Mutating a nanobody against an AlpA family phage regulatory protein

The starting design is a 120-residue nanobody (VHH) directed at an AlpA family phage regulatory protein from Alphaproteobacteria. Every structure and every binding effect described here is computed, with outcomes judged by a model's score for the interface and nothing measured at the bench.

Target sequence, possibly a single domain of the protein: MISEHVFNDGFVRLSSILGPDGPIPISRSSWWQGVRDGRFPAPLKIGPRTTVWRVSEVSALIDQLQDEIVPHNDQNSPPANSSELKEG

Starting nanobody: QVQLQESGGGSVQAGGSLRLSCVASGSTSSIYEMDWYRQAPGKQRELVAGILFNGSAGYGDFVKGRFTISRDNAKNTVYLQMDSLKPEDTAVYYCAALGEDSDDDDYDYWGHGTQVTVSS

A model of the two together, with the target as the first chain:
């Protein structure tokens, strides 16, 4: 059977990551700061006009960011619609 | 604020080689990409090669392996090694840079250009 993941990794441009409908709506300067700091995935050029990121690496970042939102001290809180993120 | 200074242009015979340099000075930590463009008289400016701060590079189709872009982080310098030069490579070569605050469509900084002339 041919794997259902034949094309399970691809590339996206920065506008697809940060754009109005993008999964990580932060500023361009914050994004590039994170890239330089090693917190965000490294870019790759696939042509002289085309800078991209691997989908798998962007997805991993999204998963990481979602884990950071989950409150680590909220073990006894009521379920459902409560605010889960606490400031410190 | 960033200033770009090209050097290394000149005249060579076809088949020869030249190495262009672009030195960036000022707030260079904000630059994520540096590119080389060229423009011959009466023609549109065309993108030759680009390199990201992490060394990832891309080339225009007309380059066909003849040119290599590279960077030296210690000197804030990007190079364009041009081999197997042809008369059609004759142009003014410009260095350009993209900063963190630039729109995707606009380069923030441009150099003065350096002339490359390839005679047959």
């Amino acid at each position: 059977m041919i794997s259902e993941h034949v094309f399970n990794d691809g590339f996206v441009r920065l506008s697809s990551i940060l754009g109005p409908d993008g999964p990580i709506p932060i500023s361009r300067s914050s994004w590039w700061q994170g890239v330089r700091d090693g917190r965000f995935p490294a870019p790759l050029k696939i042509g002289p006009r085309t800078t991209v990121w691997r989908v798998s690496e962007v997805s991993a970042l999204i998963d990481q960011l979602q884990d950071e939102i989950v409150p680590h001290n909220d073990q006894n809180s009521p379920p459902a619609n409560s605010s889960e993120l606490k400031e410190g | 604020q960033v200033q770009l200074q090209e050097s290394g242009g000149g005249s060579v015979q076809a088949g020869g080689s030249l190495r262009l340099s672009c030195v960036a000075s000022g707030s260079t930590s904000s630059i994520y990409e540096m590119d080389w463009y060229r423009q011959a008289p009466g023609k549109q400016r065309e993108l030759v090669a680009g390199i990201l701060f992490n060394g990832s590079a891309g080339y225009g189709d007309f380059v066909k392996g003849r040119f290599t872009i590279s960077r030296d982080n210690a000197k804030n310098t990007v190079y364009l090694q041009m081999d197997s030069l042809k008369p059609e490579d004759t142009a003014v070569y410009y260095c350009a840079a993209l900063g963190e605050d630039s729109d995707d469509d606009d380069y923030d900084y441009w150099g003065h250009g350096t002339q490359v002339t390839v005679s047959s």

Residues are numbered sequentially along each chain, not by an antibody scheme. The nanobody's CDR1 and CDR3 lie against a helical part of the target. In CDR1, Y32 rests on target W32, and the backbone of S29 hydrogen-bonds to target R36. In CDR3, E100 touches target S29 and W32 and forms a salt bridge with target R36, while D104 and the backbone of S102 engage target R28.

CDR2 spans the helix and a neighbouring strand. Its F53 lies against target W32, V35 and R36, and its L52 against target P43, L44, K45 and T51. Binder N54 and S56 hydrogen-bond to the backbone of target P43 and K45, respectively. Target K45 also pairs with E33 of CDR1, and framework L47 covers target P48 and R49. Each trial mutates the best design so far, called the parent.

Trial 1. A57D leaves predicted affinity essentially unchanged. This CDR2 alanine only grazes target K45, and the aspartate does the same. An acid near a lysine might seem attractive, but no salt bridge forms, and the mutation is not kept.

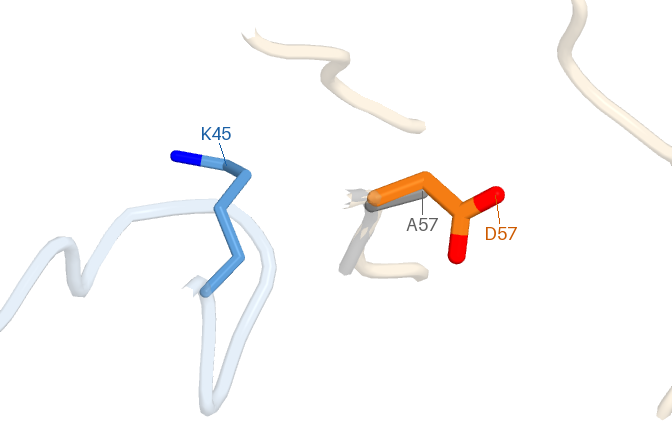
A57D beside target K45, with the old side chain in gray, the new one in orange and the target in blue, as in every close-up. Only one of the repeated predictions is pictured each time, with dashes for its possible hydrogen bonds; the text follows the consensus of the predictions, so the two can differ.

Trial 2. F53W is inferior by the score. The parent's phenylalanine in CDR2 lies against target W32, V35 and the long side chain of R36, whereas the tryptophan variant cannot be placed reliably. Both residues are aromatic, so the larger indole may simply fit this patch less well. F53 stays.

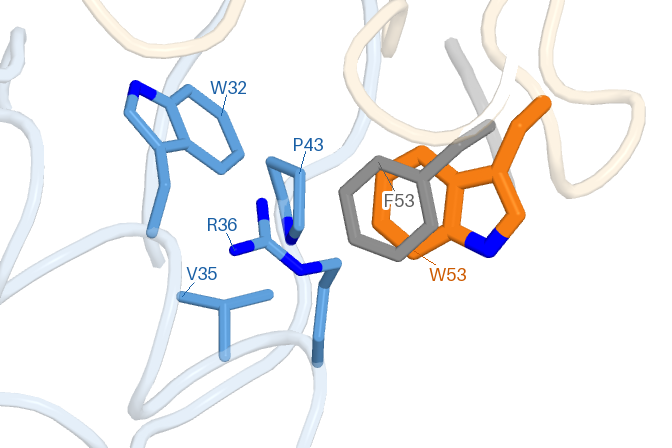
F53W with target W32, V35, R36 and P43.

Trial 3. For L52Y/Y59I/D101I, the predicted effect is strongly negative. In the parent, L52 is surrounded by target P43, L44, K45 and T51, while Y59 in CDR2 skims target G47 and P48 and D101 in CDR3 skims target S29. The variant has no dependable binding geometry. Crowding by tyrosine at 52 is a plausible cause, but the three mutations cannot be separated, and none is kept.

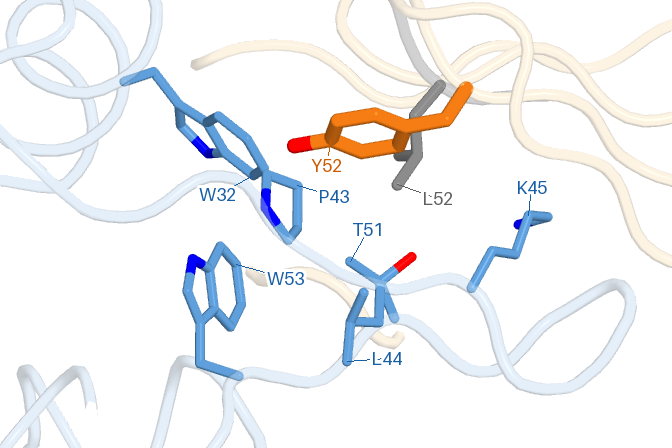
L52Y with target W32, P43, L44, K45, T51 and W53.

Trial 4. S29Y scores about level with the parent. This CDR1 residue hydrogen-bonds to target R36 through its backbone, and tyrosine preserves that bond without adding a contact. A main-chain interaction can survive a large change of side chain, which is probably what happens here. The serine is retained.

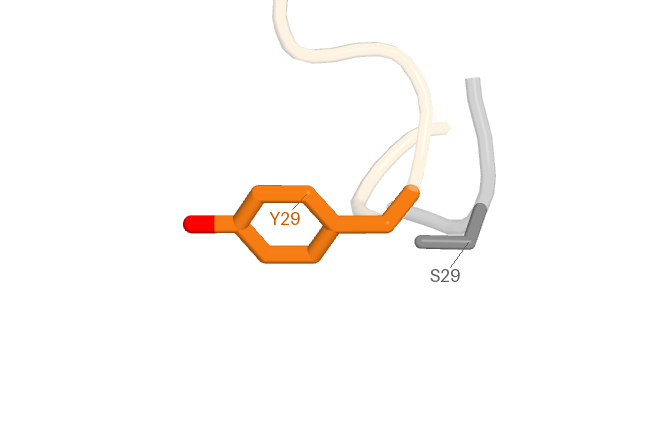
S29Y, with no target residue near enough to be drawn.

Trial 5. Y32L/L52W/E100F gives much lower predicted affinity, and the model no longer settles on a pose. The mutations remove the CDR1 ring resting on target W32, put a bulky indole in place of the CDR2 leucine, and take away the CDR3 acid paired with target R36. Any of these could be costly, and the trial does not say which. The parent stands.

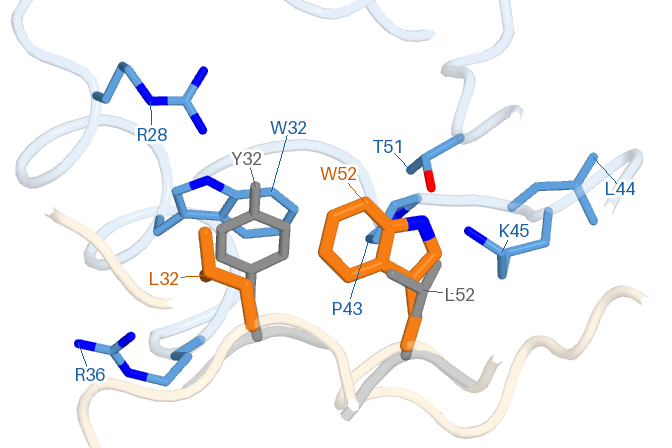
L52W and Y32L laid onto the parent's pose, with target R28, W32, R36, P43, L44, K45 and T51.

Trial 6. The predicted effect of L52T is negative. Leucine's contacts with target P43, L44, K45 and T51 give way to an uncertain placement of the nanobody. Threonine is shorter and more polar, so it probably cannot cover the same nonpolar surface. As a single mutation, this gives direct evidence that position 52 matters, and the leucine stays.

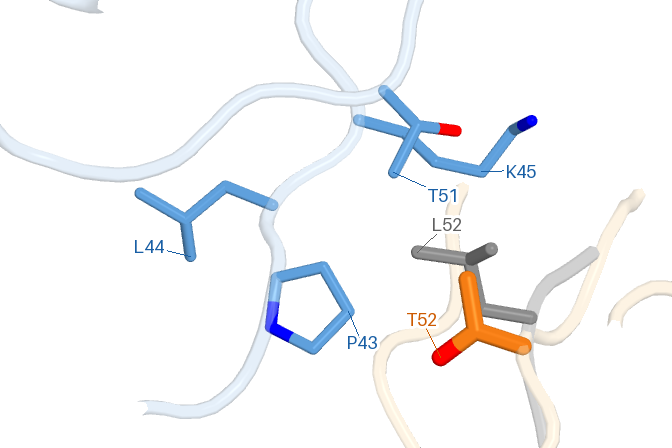
L52T with target P43, L44, K45 and T51.

Trial 7. S56N/G58T/S102D is inferior to the parent by the score. Binder S56 had touched target L44 and hydrogen-bonded to the backbone of K45, with G58 lying lightly along target K45, G47 and P48. In CDR3, the backbone of S102 had bonded to target R28. No reliable pose emerges for the variant. The two larger CDR2 residues may hinder a close approach to the strand, though neither is tested alone. All three mutations are dropped.

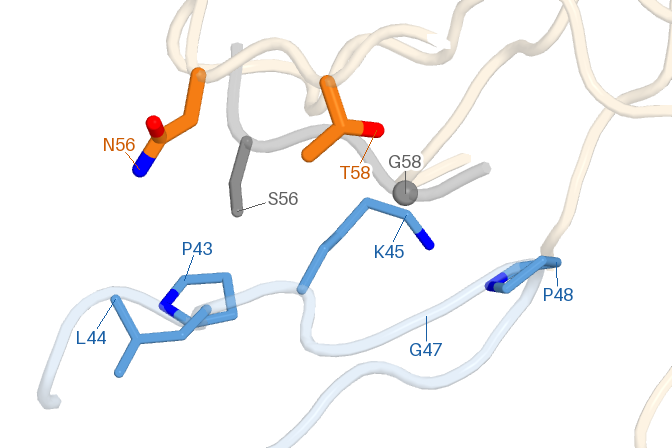
S56N and G58T with target P43, L44, K45, G47 and P48.

Trial 8. With F53V/A57Q/G58N, predicted affinity is far lower, and how the variant would sit is unclear. Valine offers much less surface than phenylalanine to target W32, V35 and R36. Binder A57 and G58 had only marginal contacts around target K45, although replacing a glycine can also strain a backbone. Losing the ring is a reasonable but unproven explanation, and the parent is unchanged.

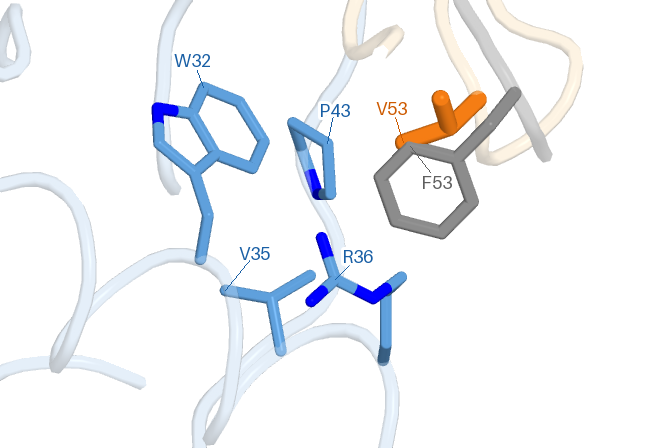
F53V laid onto the parent's pose, with target W32, V35, R36 and P43.

Trial 9. Y59V is superior by the score. The tyrosine had brushed target G47 and P48, and the valine brushes only P48. Elsewhere, binder D104 loses its salt bridge with target R28, so the contacts do not account for the gain. An aliphatic side chain may suit this edge of CDR2 better than a large ring. Y59V is carried forward into the new parent.

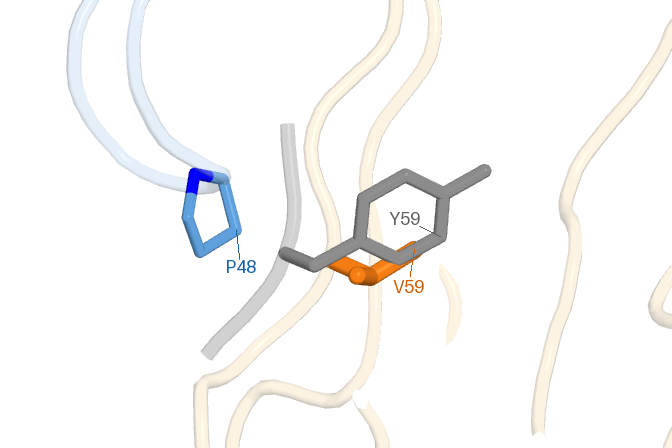
Y59V beside target P48.

Trial 10. L52S/A57Y/E100T has a large negative predicted effect and yields no trustworthy pose. Serine takes away most of the side chain that met target P43, L44, K45 and T51. Tyrosine adds bulk near target K45, and threonine replaces a glutamate that, in this parent, lies against target S29. The result agrees with that of L52T, though the other two mutations may contribute. None is kept.

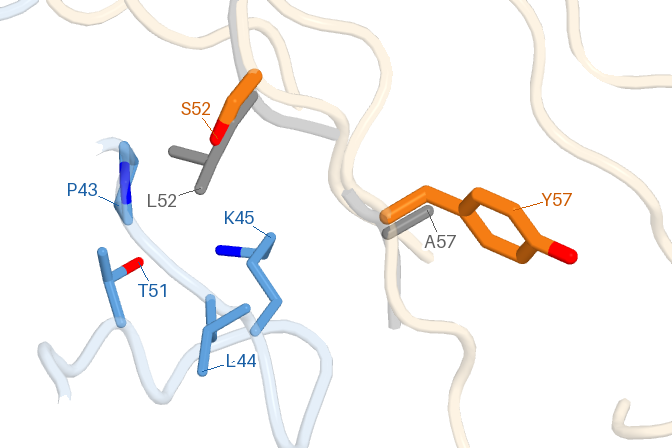
L52S and A57Y with target P43, L44, K45 and T51.

Trial 11. Predicted affinity is higher with Y32R. In the parent, this CDR1 tyrosine touches target W32 and R36 and hydrogen-bonds to R36, while the arginine keeps only the contact with W32. Arginine can lie against an indole ring in a cation–π interaction, which may help here. The surroundings also shift: binder E100 regains its salt bridge with target R36, and D103 forms one with target R28. Binder L52 loses contact with target L44, and S102 loses its backbone bond to target R28. The gain may therefore come partly from a rearranged CDR3. Y32R joins Y59V in the parent.

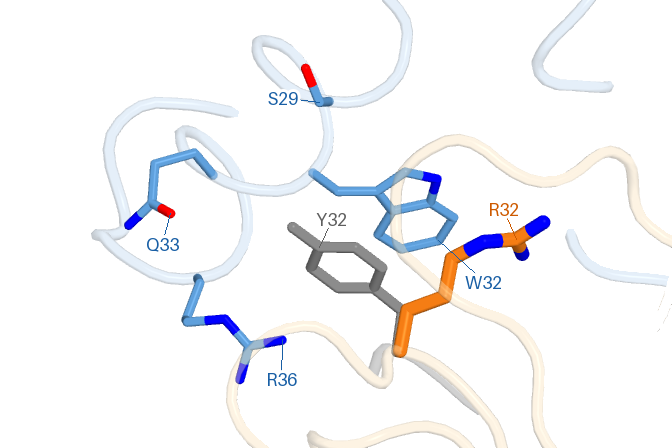
Y32R with target S29, W32, Q33 and R36.

Trial 12. I51A has a negative predicted effect. Both isoleucine and alanine make only glancing contact with target K45, so the interface offers no explanation. This position commonly points into a nanobody's core, and trimming it may loosen the support beneath L52 and F53 in CDR2. The isoleucine stays.

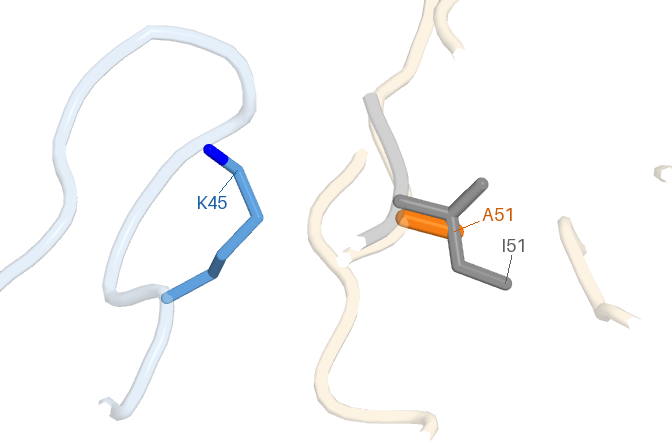
I51A near target K45.

Trial 13. By the score, E33Y/V59I/S102Q is greatly inferior. Binder E33 had supplied the salt bridge to target K45, which a neutral tyrosine cannot make, while V59 and S102 had only fringe contacts with target P48 and R28, respectively. The variant's placement is uncertain. The lost charge pair is the most obvious suspect, but it is not isolated, and the set is discarded.

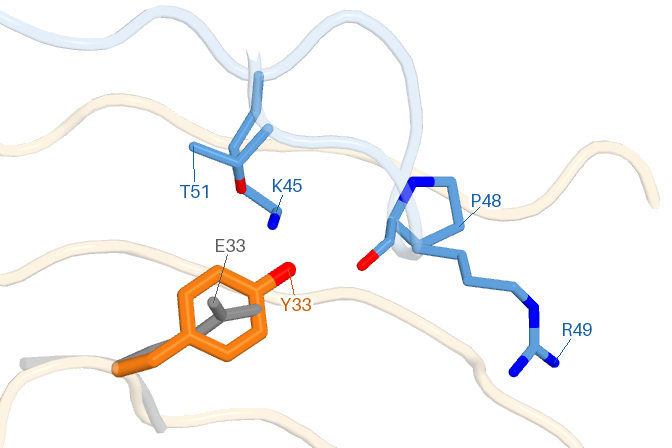
E33Y laid onto the parent's pose, with target K45, P48, R49 and T51.

Trial 14. L52D makes predicted affinity much lower. The parent's leucine meets target P43, K45 and T51, whereas the aspartate variant finds no convincing pose. Although target K45 is positively charged, leucine probably uses its hydrocarbon stem, where a short carboxylate would be poorly solvated. Together with L52T, this suggests a need for nonpolar bulk, and L52 remains.

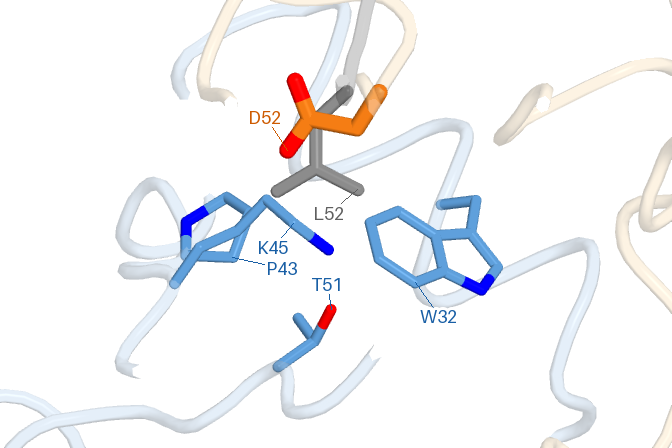
L52D with target W32, P43, K45 and T51.

Trial 15. V59L has a neutral predicted effect. Leucine, like valine, just reaches target P48. This edge of the interface seems to accept either aliphatic residue, with no reward for the extra carbon. The parent keeps its valine.

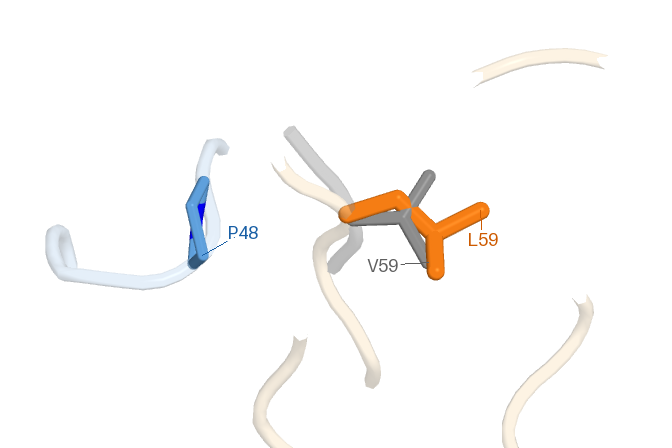
V59L beside target P48.

Trial 16. A57R is comparable to the parent by the score. The arginine makes the same faint contact with target K45 as alanine does. Since aspartate also made little difference in trial 1, this side chain is probably exposed enough for either charge to be tolerated. The mutation is not adopted.

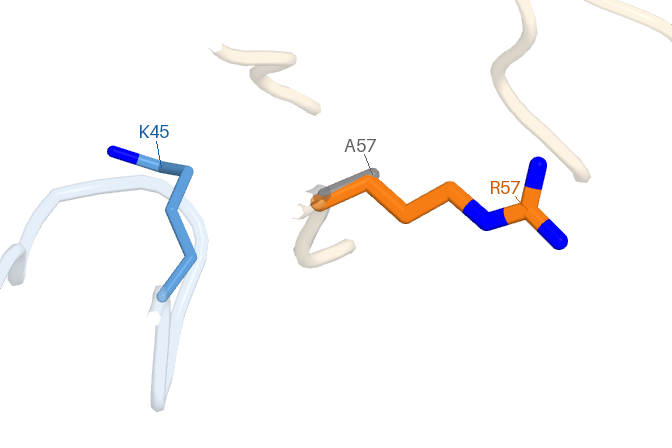
A57R near target K45.

Trial 17. With D104W, predicted affinity is lower. In this parent the CDR3 aspartate only grazes target R13, and the tryptophan makes no lasting contact with the target. So small a loss of contact hardly explains the result. The acid may help through longer-range attraction to the target's arginines, or by shaping the loop. D104 is retained.

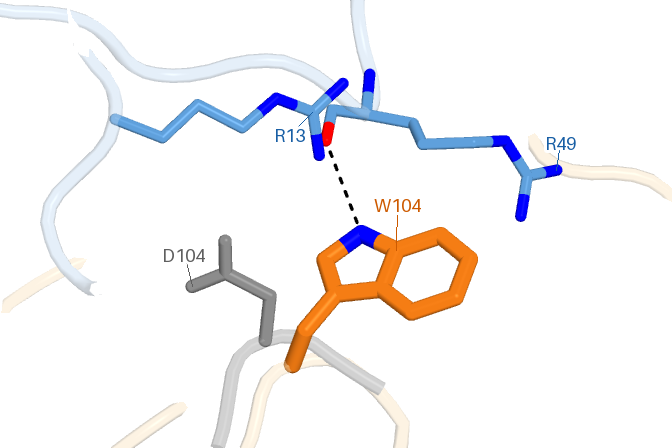
D104W with target R13 and R49.

Trial 18. For E100D/D101G/D105G, all in CDR3, the predicted effect is positive. The shorter acid at 100 keeps both the contact with target W32 and the salt bridge with target R36. Position 101 exchanges a hydrogen bond to target S29 for a backbone bond to target R28, and position 105 gives up its salt bridge with target R49, leaving no steady contact. Two glycines may let the loop settle more comfortably, with less repulsion among its many acids. No single mutation can be credited, and all three enter the parent.

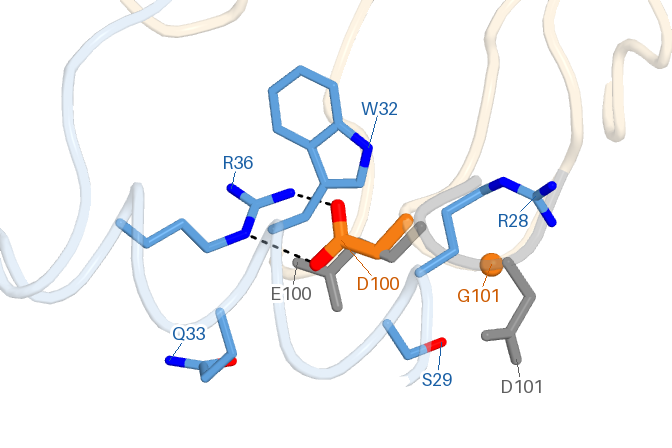
E100D and D101G with target R28, S29, W32, Q33 and R36.

Trial 19. G50E is far inferior by the score. The glycine at the start of CDR2 lies only lightly against target K45 and P48. Glutamate presses on both, forms a salt bridge with K45 and hydrogen-bonds to the backbone of target R49, while binder D100 gains contact with target S29. These added contacts do not explain the loss. Perhaps crowding, or burying a charge near binder E33, which already pairs with K45, costs more than the new bonds return. G50 stays.

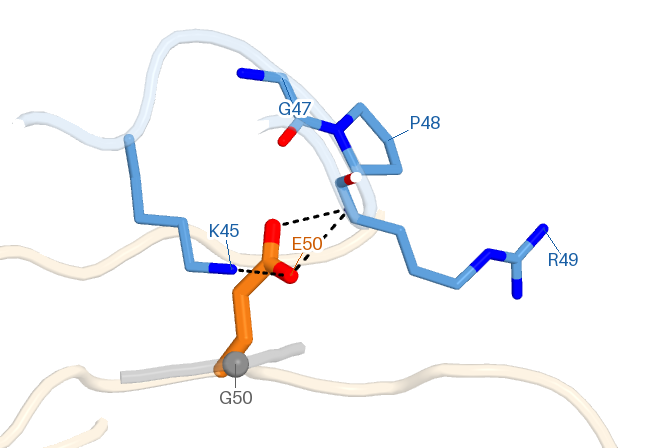
G50E with target K45, G47, P48 and R49.

The best design overall is the one from trial 18. It carries Y32R/Y59V/E100D/D101G/D105G, has a confidently modelled interface, and is far superior to the starting design by the score.

Final nanobody: QVQLQESGGGSVQAGGSLRLSCVASGSTSSIREMDWYRQAPGKQRELVAGILFNGSAGVGDFVKGRFTISRDNAKNTVYLQMDSLKPEDTAVYYCAALGDGSDDGDYDYWGHGTQVTVSS

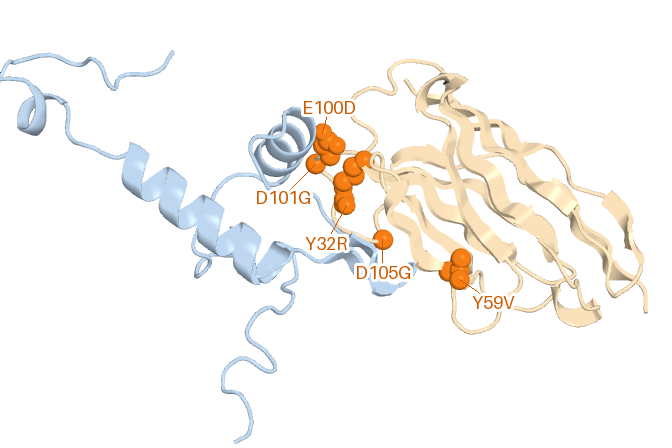
The whole final complex, with the target in pale blue, the binder in pale orange and the side chains that differ from the start as orange spheres.

For this target, the predictions favor a closely fitted nonpolar centre in CDR2. Leucine at 52 covers target P43 and K45, and phenylalanine at 53 meets target W32, V35 and R36. Around them, binder N54 and S56 hydrogen-bond to the target's backbone, and L47 covers target P48 and R49. Isoleucine is preferred to alanine at 51, glycine to glutamate at 50, and a modest aliphatic residue to tyrosine at 59. Binder positions 29 and 57 tolerate the single mutations tried.

Around that centre, the favored design pairs acids with the target's basic residues: binder E33 with K45, D100 with R36 and D103 with R28. Binder R32 lies on target W32, the backbones of binder S29 and I31 bond to target R36, and that of G101 bonds to target R28. Several of these roles rest on modelled contacts or combined mutations rather than on single tests. The predictions argue against short polar or charged residues at 52, tryptophan at 53 or 104, and adding a salt bridge without regard to fit, since two of the improvements lose one and G50E gains one while scoring far lower.